# Reshaping an antibody against FrhD

A tryptophan sits in a loop beside an aspartate, at a site that mixes acidic and hydrophobic side chains. The target is coenzyme F420 hydrogenase subunit delta (FrhD) from Methanocaldococcus jannaschii, and the binder is an antibody Fv. None of these designs has been made or assayed; all structures and outcomes are computed.

Target: MNETMKAEIESQDDELFDLTPSYLKKEIMVLACGNILFADDGFSVHVIEKLNKILTDKEKQKIALVDAGAGAPQQVLTLIDENSKTKKIIVVDVIDWGIKPGEIKIIEKDELPNPKYHRLDSHDWPLAPLLREVAEKYNIEVKVVGCQAKYISEPDVYIGLSEEVEKAVDKAVEIILRELRGD

Starting design: VH: QVQLVQSGAEVKKPGASVKVSCKASGYTFTGYYMNWVRQAPGQGLEWMGDINPNSGGTNYDEKFQGRVTMTRDTSISTAYMELSRLRSDDTAVYYCARAYYRFWSGYMDVWGQGTTVTVSS VL: DIQMTQSPSFLSASVGDRVTITCRASQGISSYLAWYQQKPEKAPKRLIYAASSLQSGVPSRFSGSGSGTEFTLTISSLQPEDFATYYCQQYNSYPYTFGQGTKLEIK

Backbone model:
Amino acid sequence: MNETMKAEIESQDDELFDLTPSYLKKEIMVLACGNILFADDGFSVHVIEKLNKILTDKEKQKIALVDAGAGAPQQVLTLIDENSKTKKIIVVDVIDWGIKPGEIKIIEKDELPNPKYHRLDSHDWPLAPLLREVAEKYNIEVKVVGCQAKYISEPDVYIGLSEEVEKAVDKAVEIILRELRGD
Amino acid sequence: QVQLVQSGAEVKKPGASVKVSCKASGYTFTGYYMNWVRQAPGQGLEWMGDINPNSGGTNYDEKFQGRVTMTRDTSISTAYMELSRLRSDDTAVYYCARAYYRFWSGYMDVWGQGTTVTVSS
Amino acid sequence: DIQMTQSPSFLSASVGDRVTITCRASQGISSYLAWYQQKPEKAPKRLIYAASSLQSGVPSRFSGSGSGTEFTLTISSLQPEDFATYYCQQYNSYPYTFGQGTKLEIK
């Protein structure tokens, strides 16, 4: 009785201290960047909200939808290690590429900025070179779905997308679904 | 409107230090990298480093490593660049310039007016 | 470090001329290149970013092209206000680096 109970308690304690985030136990991460409070900066949140309604429960067993709003997306990426199940990362964000508002730019791993000569503390790296570093280190596929913003209200609070960026949400969802479903 | 206003001109002797300030307004200070770029008289632009004002983390060009310190005070939206052990070839105009922080950083969309630092004996 | 080499270092041209300035990177930088215009006694102004994207308010006579290691800035019909020094800058990798500059004088 006491020896059996002790073994069961120790096993439960091990499981209770498994702090691996659930999104690292799935093969595909869709990482939303941005703040819904700053107009078009909320683009990615709208994208993952629509994906959450469209994806089946079976698909969600392999696909993590991650809103990095309150935390920095850098912190999400720095938790990836050799034991993580992540094989593909799709980043959704607004960009400043100087193209038409609402136009979508797709960026691949080899097009991301090179992280050479960064200081040792990767928490201070910009997102793009950090993403490349993590993806190269762990052989993770990367696709960035970037939408040219029209208006970012920061520092003022404004909830709502511009007309052009709102239309881009459906385009981004279509692109991401094709990527998730193996087109 | 986004503005970067720098501290005034400085005259220093070799071996001294200089600290240049850059006060930001019109945007969320912690959301953008702050870069420091200098330009010697009649010369081109030279990147010195940047700071993430949210964390205080820095990246320096190797030629300034050990002589430059970049800091910020988020309560007054101000970035600082301090250059020590000054020599005559540090005579330049020093600019602060912000860069988009999130995904694409490194191109500088707003520049301060510049601070002239003269190092002479 | 990625070295940026501009050509030419100095250019003299007439109003109405087509002007081309080139910038070569020592390594591939994808499209992470910006062009700046600097007038005497002034801070630089961004003209172009992402190799070819025109900054709002920049006249359409300015254009940028290229990717990888070879980039160009073109002014299709030179105006008197275009006399300035032009710099390319890569932002693919730390340390960020500038070309040595091209001084454009209007005849």
């Amino acid at each position: 009785m006491n020896e059996t109970m002790k073994a069961e308690i120790e096993s439960q304690d091990d499981e209770l201290f498994d702090l691996t985030p659930s999104y690292l136990k799935k093969e595909i991460m869709v990482l939303a960047c941005g703040n819904i409070l700053f107009a078009d900066d909320g683009f990615s949140v709208h994208v993952i909200e629509k994906l959450n309604k469209i994806l089946t429960d079976k698909e969600k067993q392999k696909i993590a939808l991650v809103d990095a709003g309150a935390g920095a997306p850098q912190q999400v990426l720095t938790l990836i290690d050799e034991n993580s199940k992540t094989k593909k990362i799709i980043v959704v964000d607004v960009i400043d590429w100087g193209i038409k508002p609402g136009e979508i730019k797709i960026i691949e791993k080899d097009e991301l900025p090179n992280p050479k000569y960064h200081r040792l503390d990767s928490h201070d790296w910009p997102l793009a070179p950090l993403l490349r570093e993590v993806a190269e280190k762990y052989n993770i596929e990367v696709k960035v779905v970037g939408c040219q913003a029209k208006y970012i209200s920061e520092p003022d609070v404004y909830i709502g997308l511009s007309e052009e960026v709102e239309k881009a949400v459906d385009k981004a969802v279509e692109i991401i679904l094709r990527e998730l479903r193996g087109d | 409107q986004v503005q970067l206003v720098q501290s005034g001109a400085e005259v220093k002797k070799p071996g001294a230090s200089v600290k240049v300030s850059c006060k930001a307004s019109g945007y969320t200070f912690t959301g953008y990298y702050m870069n420091w770029v200098r330009q010697a008289p009649g010369q081109g632009l030279e990147w010195m480093g940047d700071i993430n004002p949210n964390s205080g983390g820095t990246n320096y060009d190797e030629k300034f490593q050990g002589r430059v310190t970049m800091t910020r005070d988020t309560s007054i939206s101000t970035a600082y660049m301090e250059l020590s052990r000054l020599r005559s070839d540090d005579t330049a105009v020093y600019y602060c310039a912000r860069a988009y922080y999130r995904f694409w950083s490194g191109y500088m969309d707003v520049w301060g007016q510049g601070t002239t630092v003269t190092v002479s004996s | 470090d990625i070295q940026m080499t501009q050509s030419p270092s100095f250019l003299s041209a007439s109003v109405g001329d087509r002007v081309t300035i080139t910038c070569r990177a020592s390594q591939g930088i994808s499209s992470y290149l910006a062009w700046y215009q600097q007038k005497p006694e002034k801070a630089p102004k961004r003209l172009i970013y992402a190799a070819s994207s025109l900054q709002s308010g920049v006249p359409s006579r300015f254009s940028g092209s290229g990717s990888g290691t070879e980039f160009t800035l073109t002014i299709s019909s030179l105006q008197p206000e275009d006399f300035a020094t032009y710099y390319c800058q890569q932002y693919n990798s730390y340390p960020y680096t500038f070309g040595q500059g091209t001084k454009l004088e209007i005849k």

Heavy- and light-chain residues carry the prefixes H: and L:, and target residues have none. Numbering runs sequentially along each chain, not by an antibody scheme. Each design is compared with its parent, the best design so far.

At the start, CDR-H3 forms salt bridges from H:R102 to D41 and D93, while H:F103 and H:W104 nestle among hydrophobic residues. The light chain gathers around D96 and that tryptophan, W97.

## H:A99G and H:Y100S

What happens when these CDR-H3 neighbors shrink?

Prediction: The design comes out slightly ahead. H:Y100 only grazed D41, and neither new residue keeps a steady target contact. Nearby, H:Y101 now hydrogen-bonds to D41, perhaps because the loop has more room to settle. Both swaps carry forward.

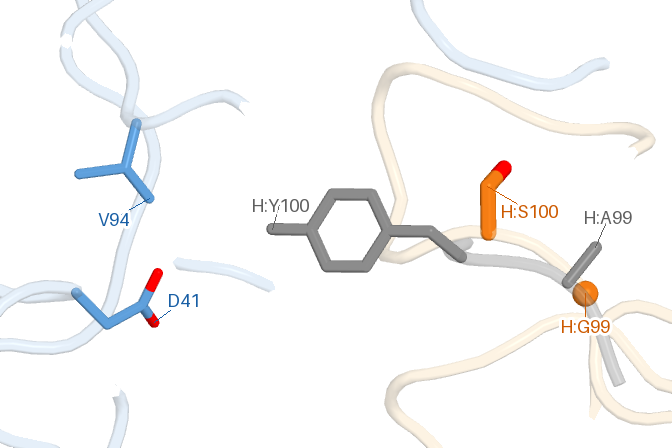
H:Y100S and H:A99G near D41 and V94, with old side chains gray, new ones orange and target residues blue. The close-ups each come from a single predicted structure, whose polar contacts are dashed; a bond that most other predictions lack is treated as absent in the text.

## H:W104Y

Can tyrosine stand in for the CDR-H3 tryptophan?

Prediction: The swap is deleterious, and the parent stays. Tyrosine keeps W97 and A128 and meets P113, but loses I95 and I107. Tryptophan's larger ring system probably covers this hydrophobic surface better.

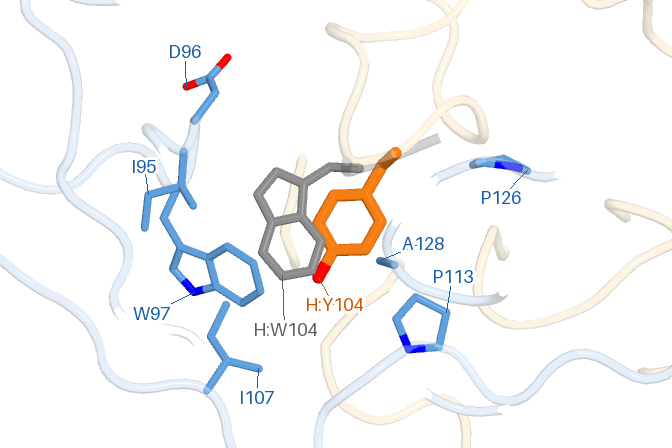
H:W104Y among I95, W97, I107, P113 and A128.

## H:S100F

How does phenylalanine fare in place of this CDR-H3 serine?

Prediction: It is slightly superior by the score and is kept. Serine had no steady partner, whereas the ring rests against P126. Proline offers a nonpolar face that often suits aromatic rings, which may outweigh the lost hydrogen bond from H:Y32 to E154.

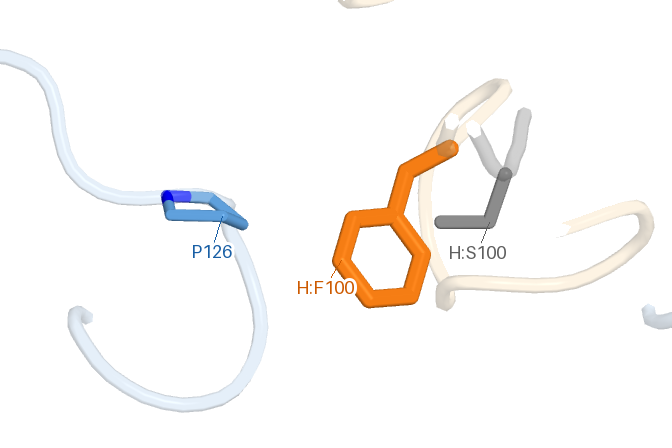
H:S100F beside P126.

## H:G99D and H:F100Y

What follows from adding a charge and a hydroxyl to CDR-H3?

Prediction: The effect is strongly negative, so neither swap stays. The ring at H:100 moves from P126 to D96, and H:D99 finds no steady target partner. An unpaired carboxylate near an acidic site may be costly, though the swaps are not separated here.

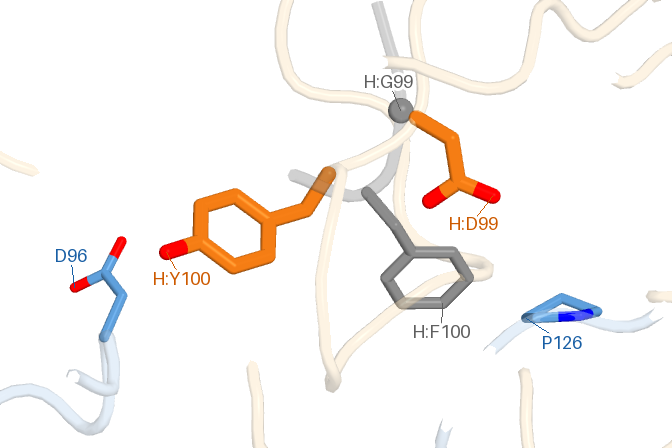
H:F100Y and H:G99D with D96 and P126.

## H:F103L

Does it matter whether this CDR-H3 hydrophobe is aromatic?

Prediction: Leucine comes out ahead and enters the parent. It retains L127 and A128 and trades V91 for D93. A smaller, branched side chain may fit this spot more easily than a rigid ring.

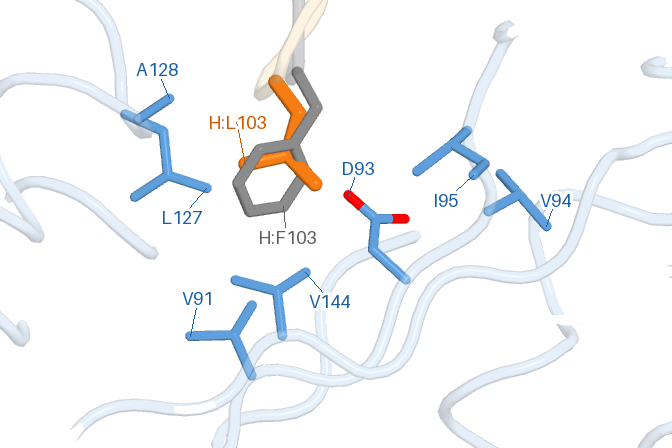
H:F103L among V91, D93, L127 and A128.

## H:F100T and H:L103F

What if CDR-H3 carries its phenylalanine at H:103, with threonine at H:100?

Prediction: This design is inferior by the score and is dropped. Threonine gives up P126, and phenylalanine lacks leucine's contact with D93. Both swaps remove residues that helped individually, so both plausibly contribute.

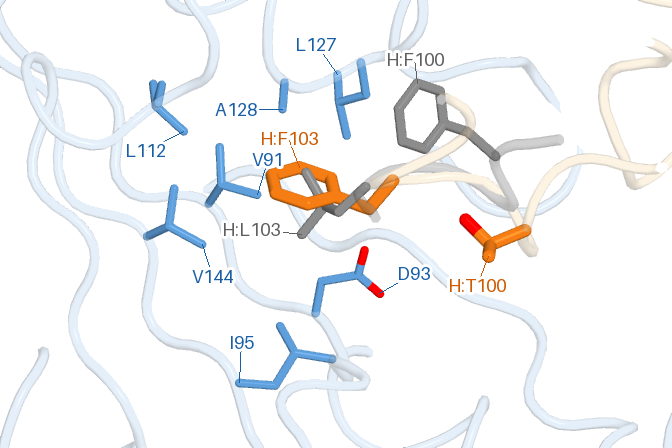
H:L103F and H:F100T, with D93, L127 and A128 nearby.

## H:Y33L and L:Y49H

How does the interface respond to replacing tyrosines in CDR-H1 and the light-chain framework?

Prediction: The design falls far behind the parent, which stands. H:Y33 hydrogen-bonded to the backbone of D124 and W125; leucine has no hydroxyl and merely brushes P126. Histidine at L:49 keeps W97 but bonds to the backbone of D96 instead of its side chain. The pose also shifts, suggesting that one or both tyrosines help position the antibody.

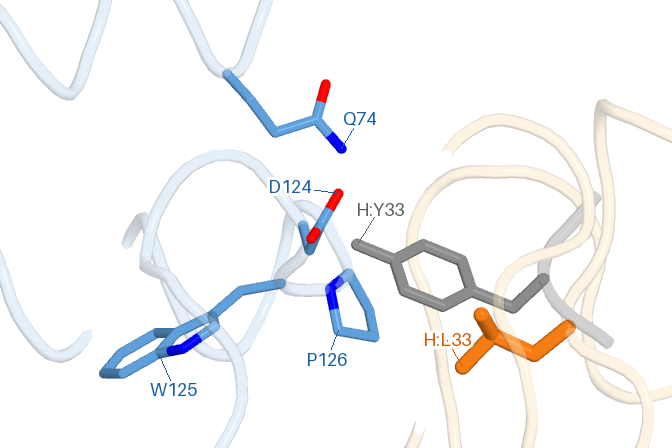
H:Y33L near Q74, D124, W125 and P126.

## H:N54R, H:F100Y and H:Y101T

What does a CDR-H2 arginine do alongside these CDR-H3 swaps?

Prediction: The effect is probably negative, and the parent is retained. Threonine loses the hydrogen bond and packing that H:Y101 had with D41, likely for lack of reach. H:Y100 leaves P126, and H:R54, like the asparagine before it, has no steady target contact.

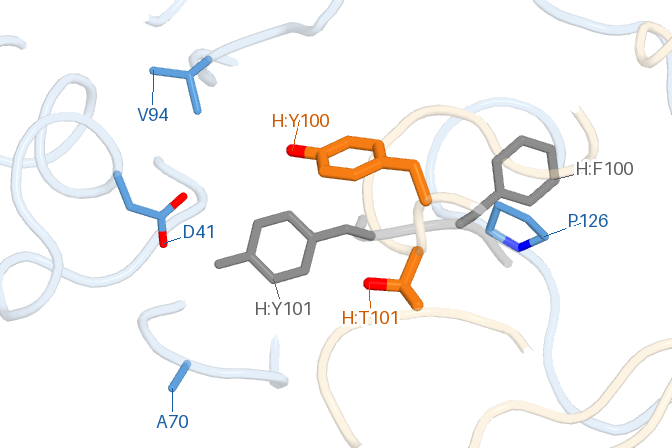
H:Y101T and H:F100Y with D41, A70, V94 and P126.

## H:F100Y and H:L103Y

How do tyrosines suit both of these CDR-H3 positions?

Prediction: Together they are deleterious and are not kept. H:Y103 holds leucine's partners and adds a hydrogen bond to D93, while H:Y100 exchanges P126 for D96. However, H:R102 loses C33 and H:S105 loses its bond to the D96 backbone. The added bulk may disturb the loop.

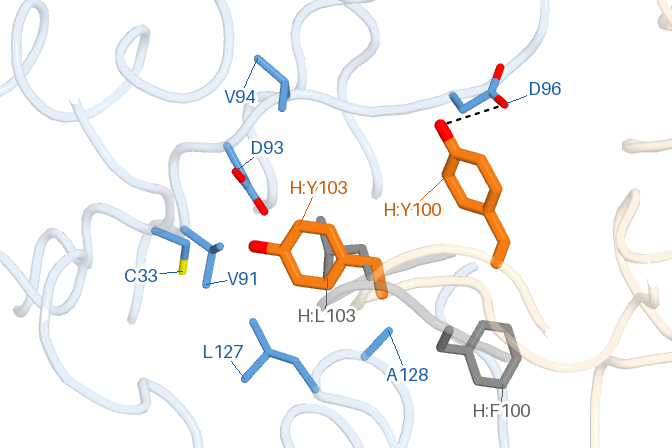
H:L103Y and H:F100Y among D93, D96, L127 and A128.

## H:F100Y, H:L103F and H:Y107W

What comes of enlarging side chains across CDR-H3?

Prediction: The design comes out behind, leaving the parent unchanged. H:F103 reaches L131 but loses D93, and H:Y100 lets go of P126. H:W107, replacing a tyrosine with no steady contact, only skims D96. The extra size seems to buy little useful surface.

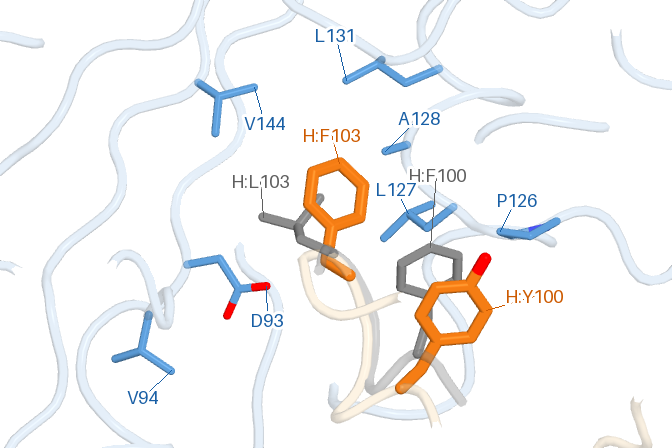
H:L103F and H:F100Y with D93, P126, L127, A128 and L131.

## H:N54R, H:F100Y and L:Y91W

What if the CDR-H2 arginine and CDR-H3 tyrosine come with a CDR-L3 tryptophan?

Prediction: The combination is slightly beneficial and becomes the parent. L:W91 leans against W97, which the smaller tyrosine did not steadily reach. H:Y100 moves from P126 to D96, H:R54 lightly meets A70 and G71, and H:L103 gains a backbone hydrogen bond with A128. The new aromatic contact is a plausible contributor, but no swap is isolated.

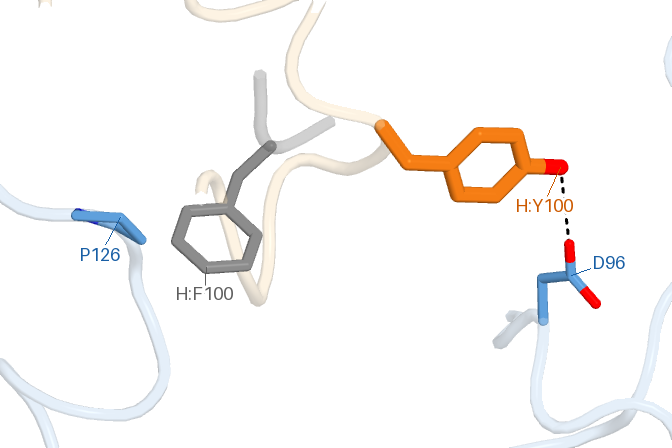
H:F100Y with D96 and P126.

## H:N35H and L:S93T

Do a CDR-H1 histidine and a CDR-L3 threonine shift the balance?

Prediction: They are about neutral, so the parent remains. Neither residue at H:35 steadily touches the target. Threonine preserves serine's hydrogen bond to the N114 backbone and lies against N114 and Y117 instead of K116. Elsewhere, gains at H123 and W125 may offset losses, including the contact of L:W91 with W97.

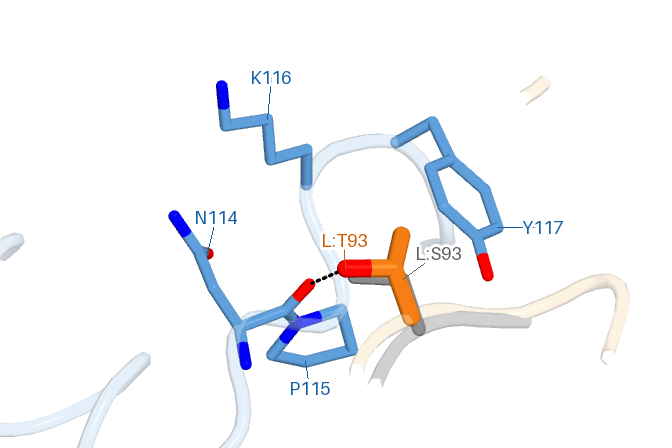
L:S93T beside N114, P115, K116 and Y117.

## H:G31Y, H:N35H and L:S31K

How do larger side chains fare in CDR-H1 and CDR-L1?

Prediction: The design is inferior by the score and is set aside. H:Y31 adds a hydrogen bond to the target's N35, while H:H35 remains without a partner. Lysine loses serine's faint touch on W97, and L:Y32 also parts from W97, which may cost more than the new bond returns.

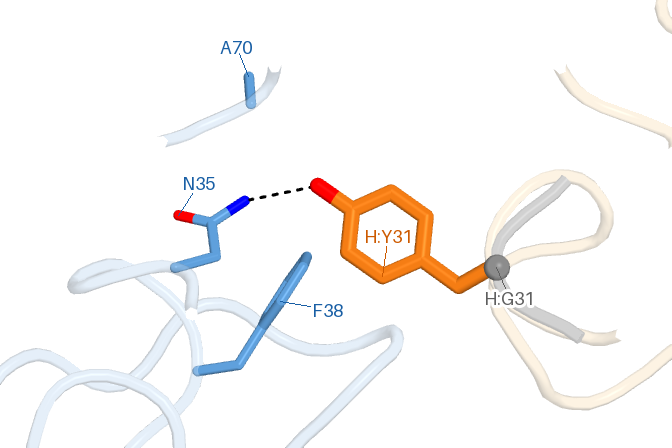
H:G31Y near the target's N35, F38 and A70.

## H:G31Y, H:N35H and L:A50D

What if the same heavy-chain swaps accompany a CDR-L2 aspartate?

Prediction: The effect is strongly negative, and the parent holds. H:Y31 now bonds to D41, and H:H35 still makes no steady contact. Alanine at L:50 sat against W97, but aspartate scarcely reaches it, and L:Y32 loses it too. H:D109 also comes close to D96. Poorer packing and charge repulsion are likely causes.

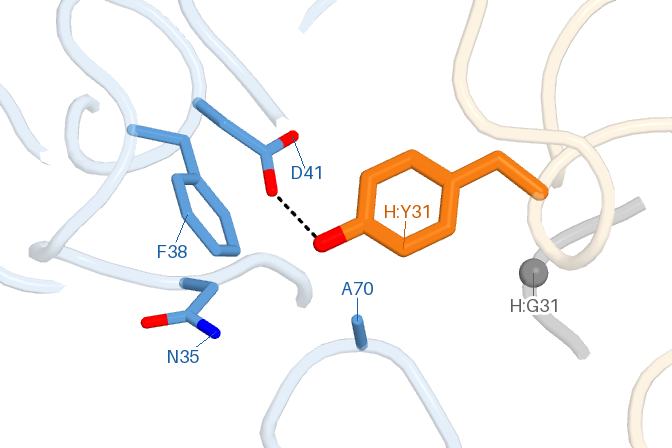
H:G31Y with the target's N35, F38, D41 and A70.

## H:N35H

What does the CDR-H1 histidine do alone?

Prediction: It comes out about level and is not adopted. Neither asparagine nor histidine engages the target, and contacts elsewhere come and go. This suggests that its companion swaps drove the preceding losses.

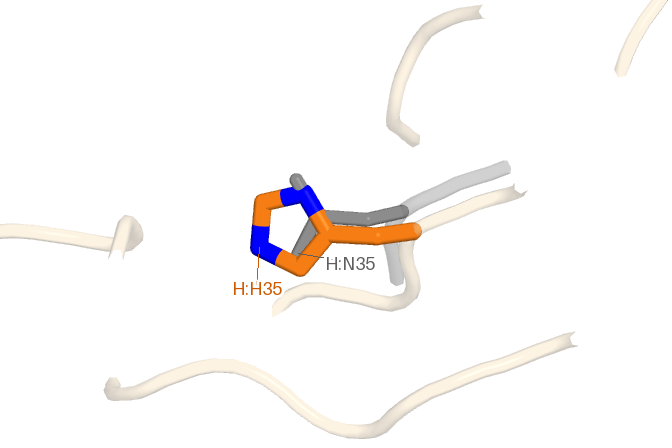
H:N35H, with no target residue close enough to draw.

## The resulting design

The best design overall carries H:N54R, H:A99G, H:F103L and L:Y91W, with H:100 back at its original tyrosine. It comes out far ahead of the start in the prediction, and its interface is modelled with confidence.

Final design: VH: QVQLVQSGAEVKKPGASVKVSCKASGYTFTGYYMNWVRQAPGQGLEWMGDINPRSGGTNYDEKFQGRVTMTRDTSISTAYMELSRLRSDDTAVYYCARGYYRLWSGYMDVWGQGTTVTVSS VL: DIQMTQSPSFLSASVGDRVTITCRASQGISSYLAWYQQKPEKAPKRLIYAASSLQSGVPSRFSGSGSGTEFTLTISSLQPEDFATYYCQQWNSYPYTFGQGTKLEIK

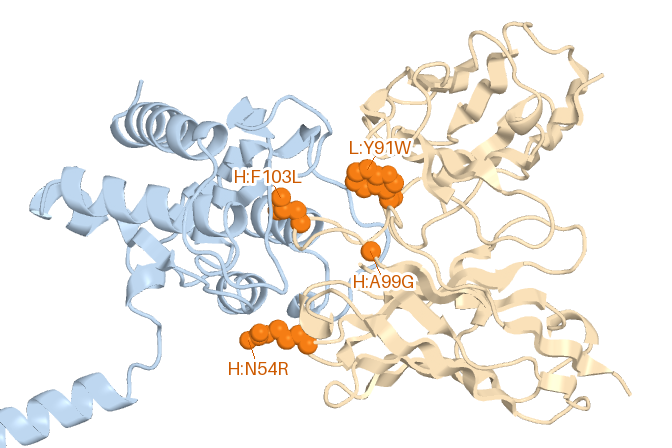
The final complex, with the target pale blue, the binder pale orange and side chains that differ from the start as orange spheres.

## What this target wants

The predictions favor a CDR-H3 that matches both sides of the site's chemistry: arginine at H:102 for D41 and D93, compact leucine at H:103 against L127 and A128, and tryptophan at H:104 spanning I95, W97 and I107. Single swaps support the leucine and tryptophan, while the case for arginine rests on contacts alone. At H:100, phenylalanine slightly beats serine, and tyrosine appears in both gains and losses.

Around this core, the predictions favor hydrogen-bonding tyrosines at H:33 and L:49, and nonpolar surface against W97 from L:Y32, L:A50 and possibly L:W91. They disfavor aromatic bulk at H:103 and a smaller ring at H:104. Acids at H:99 or L:50 also look best avoided, though that evidence comes from combined swaps.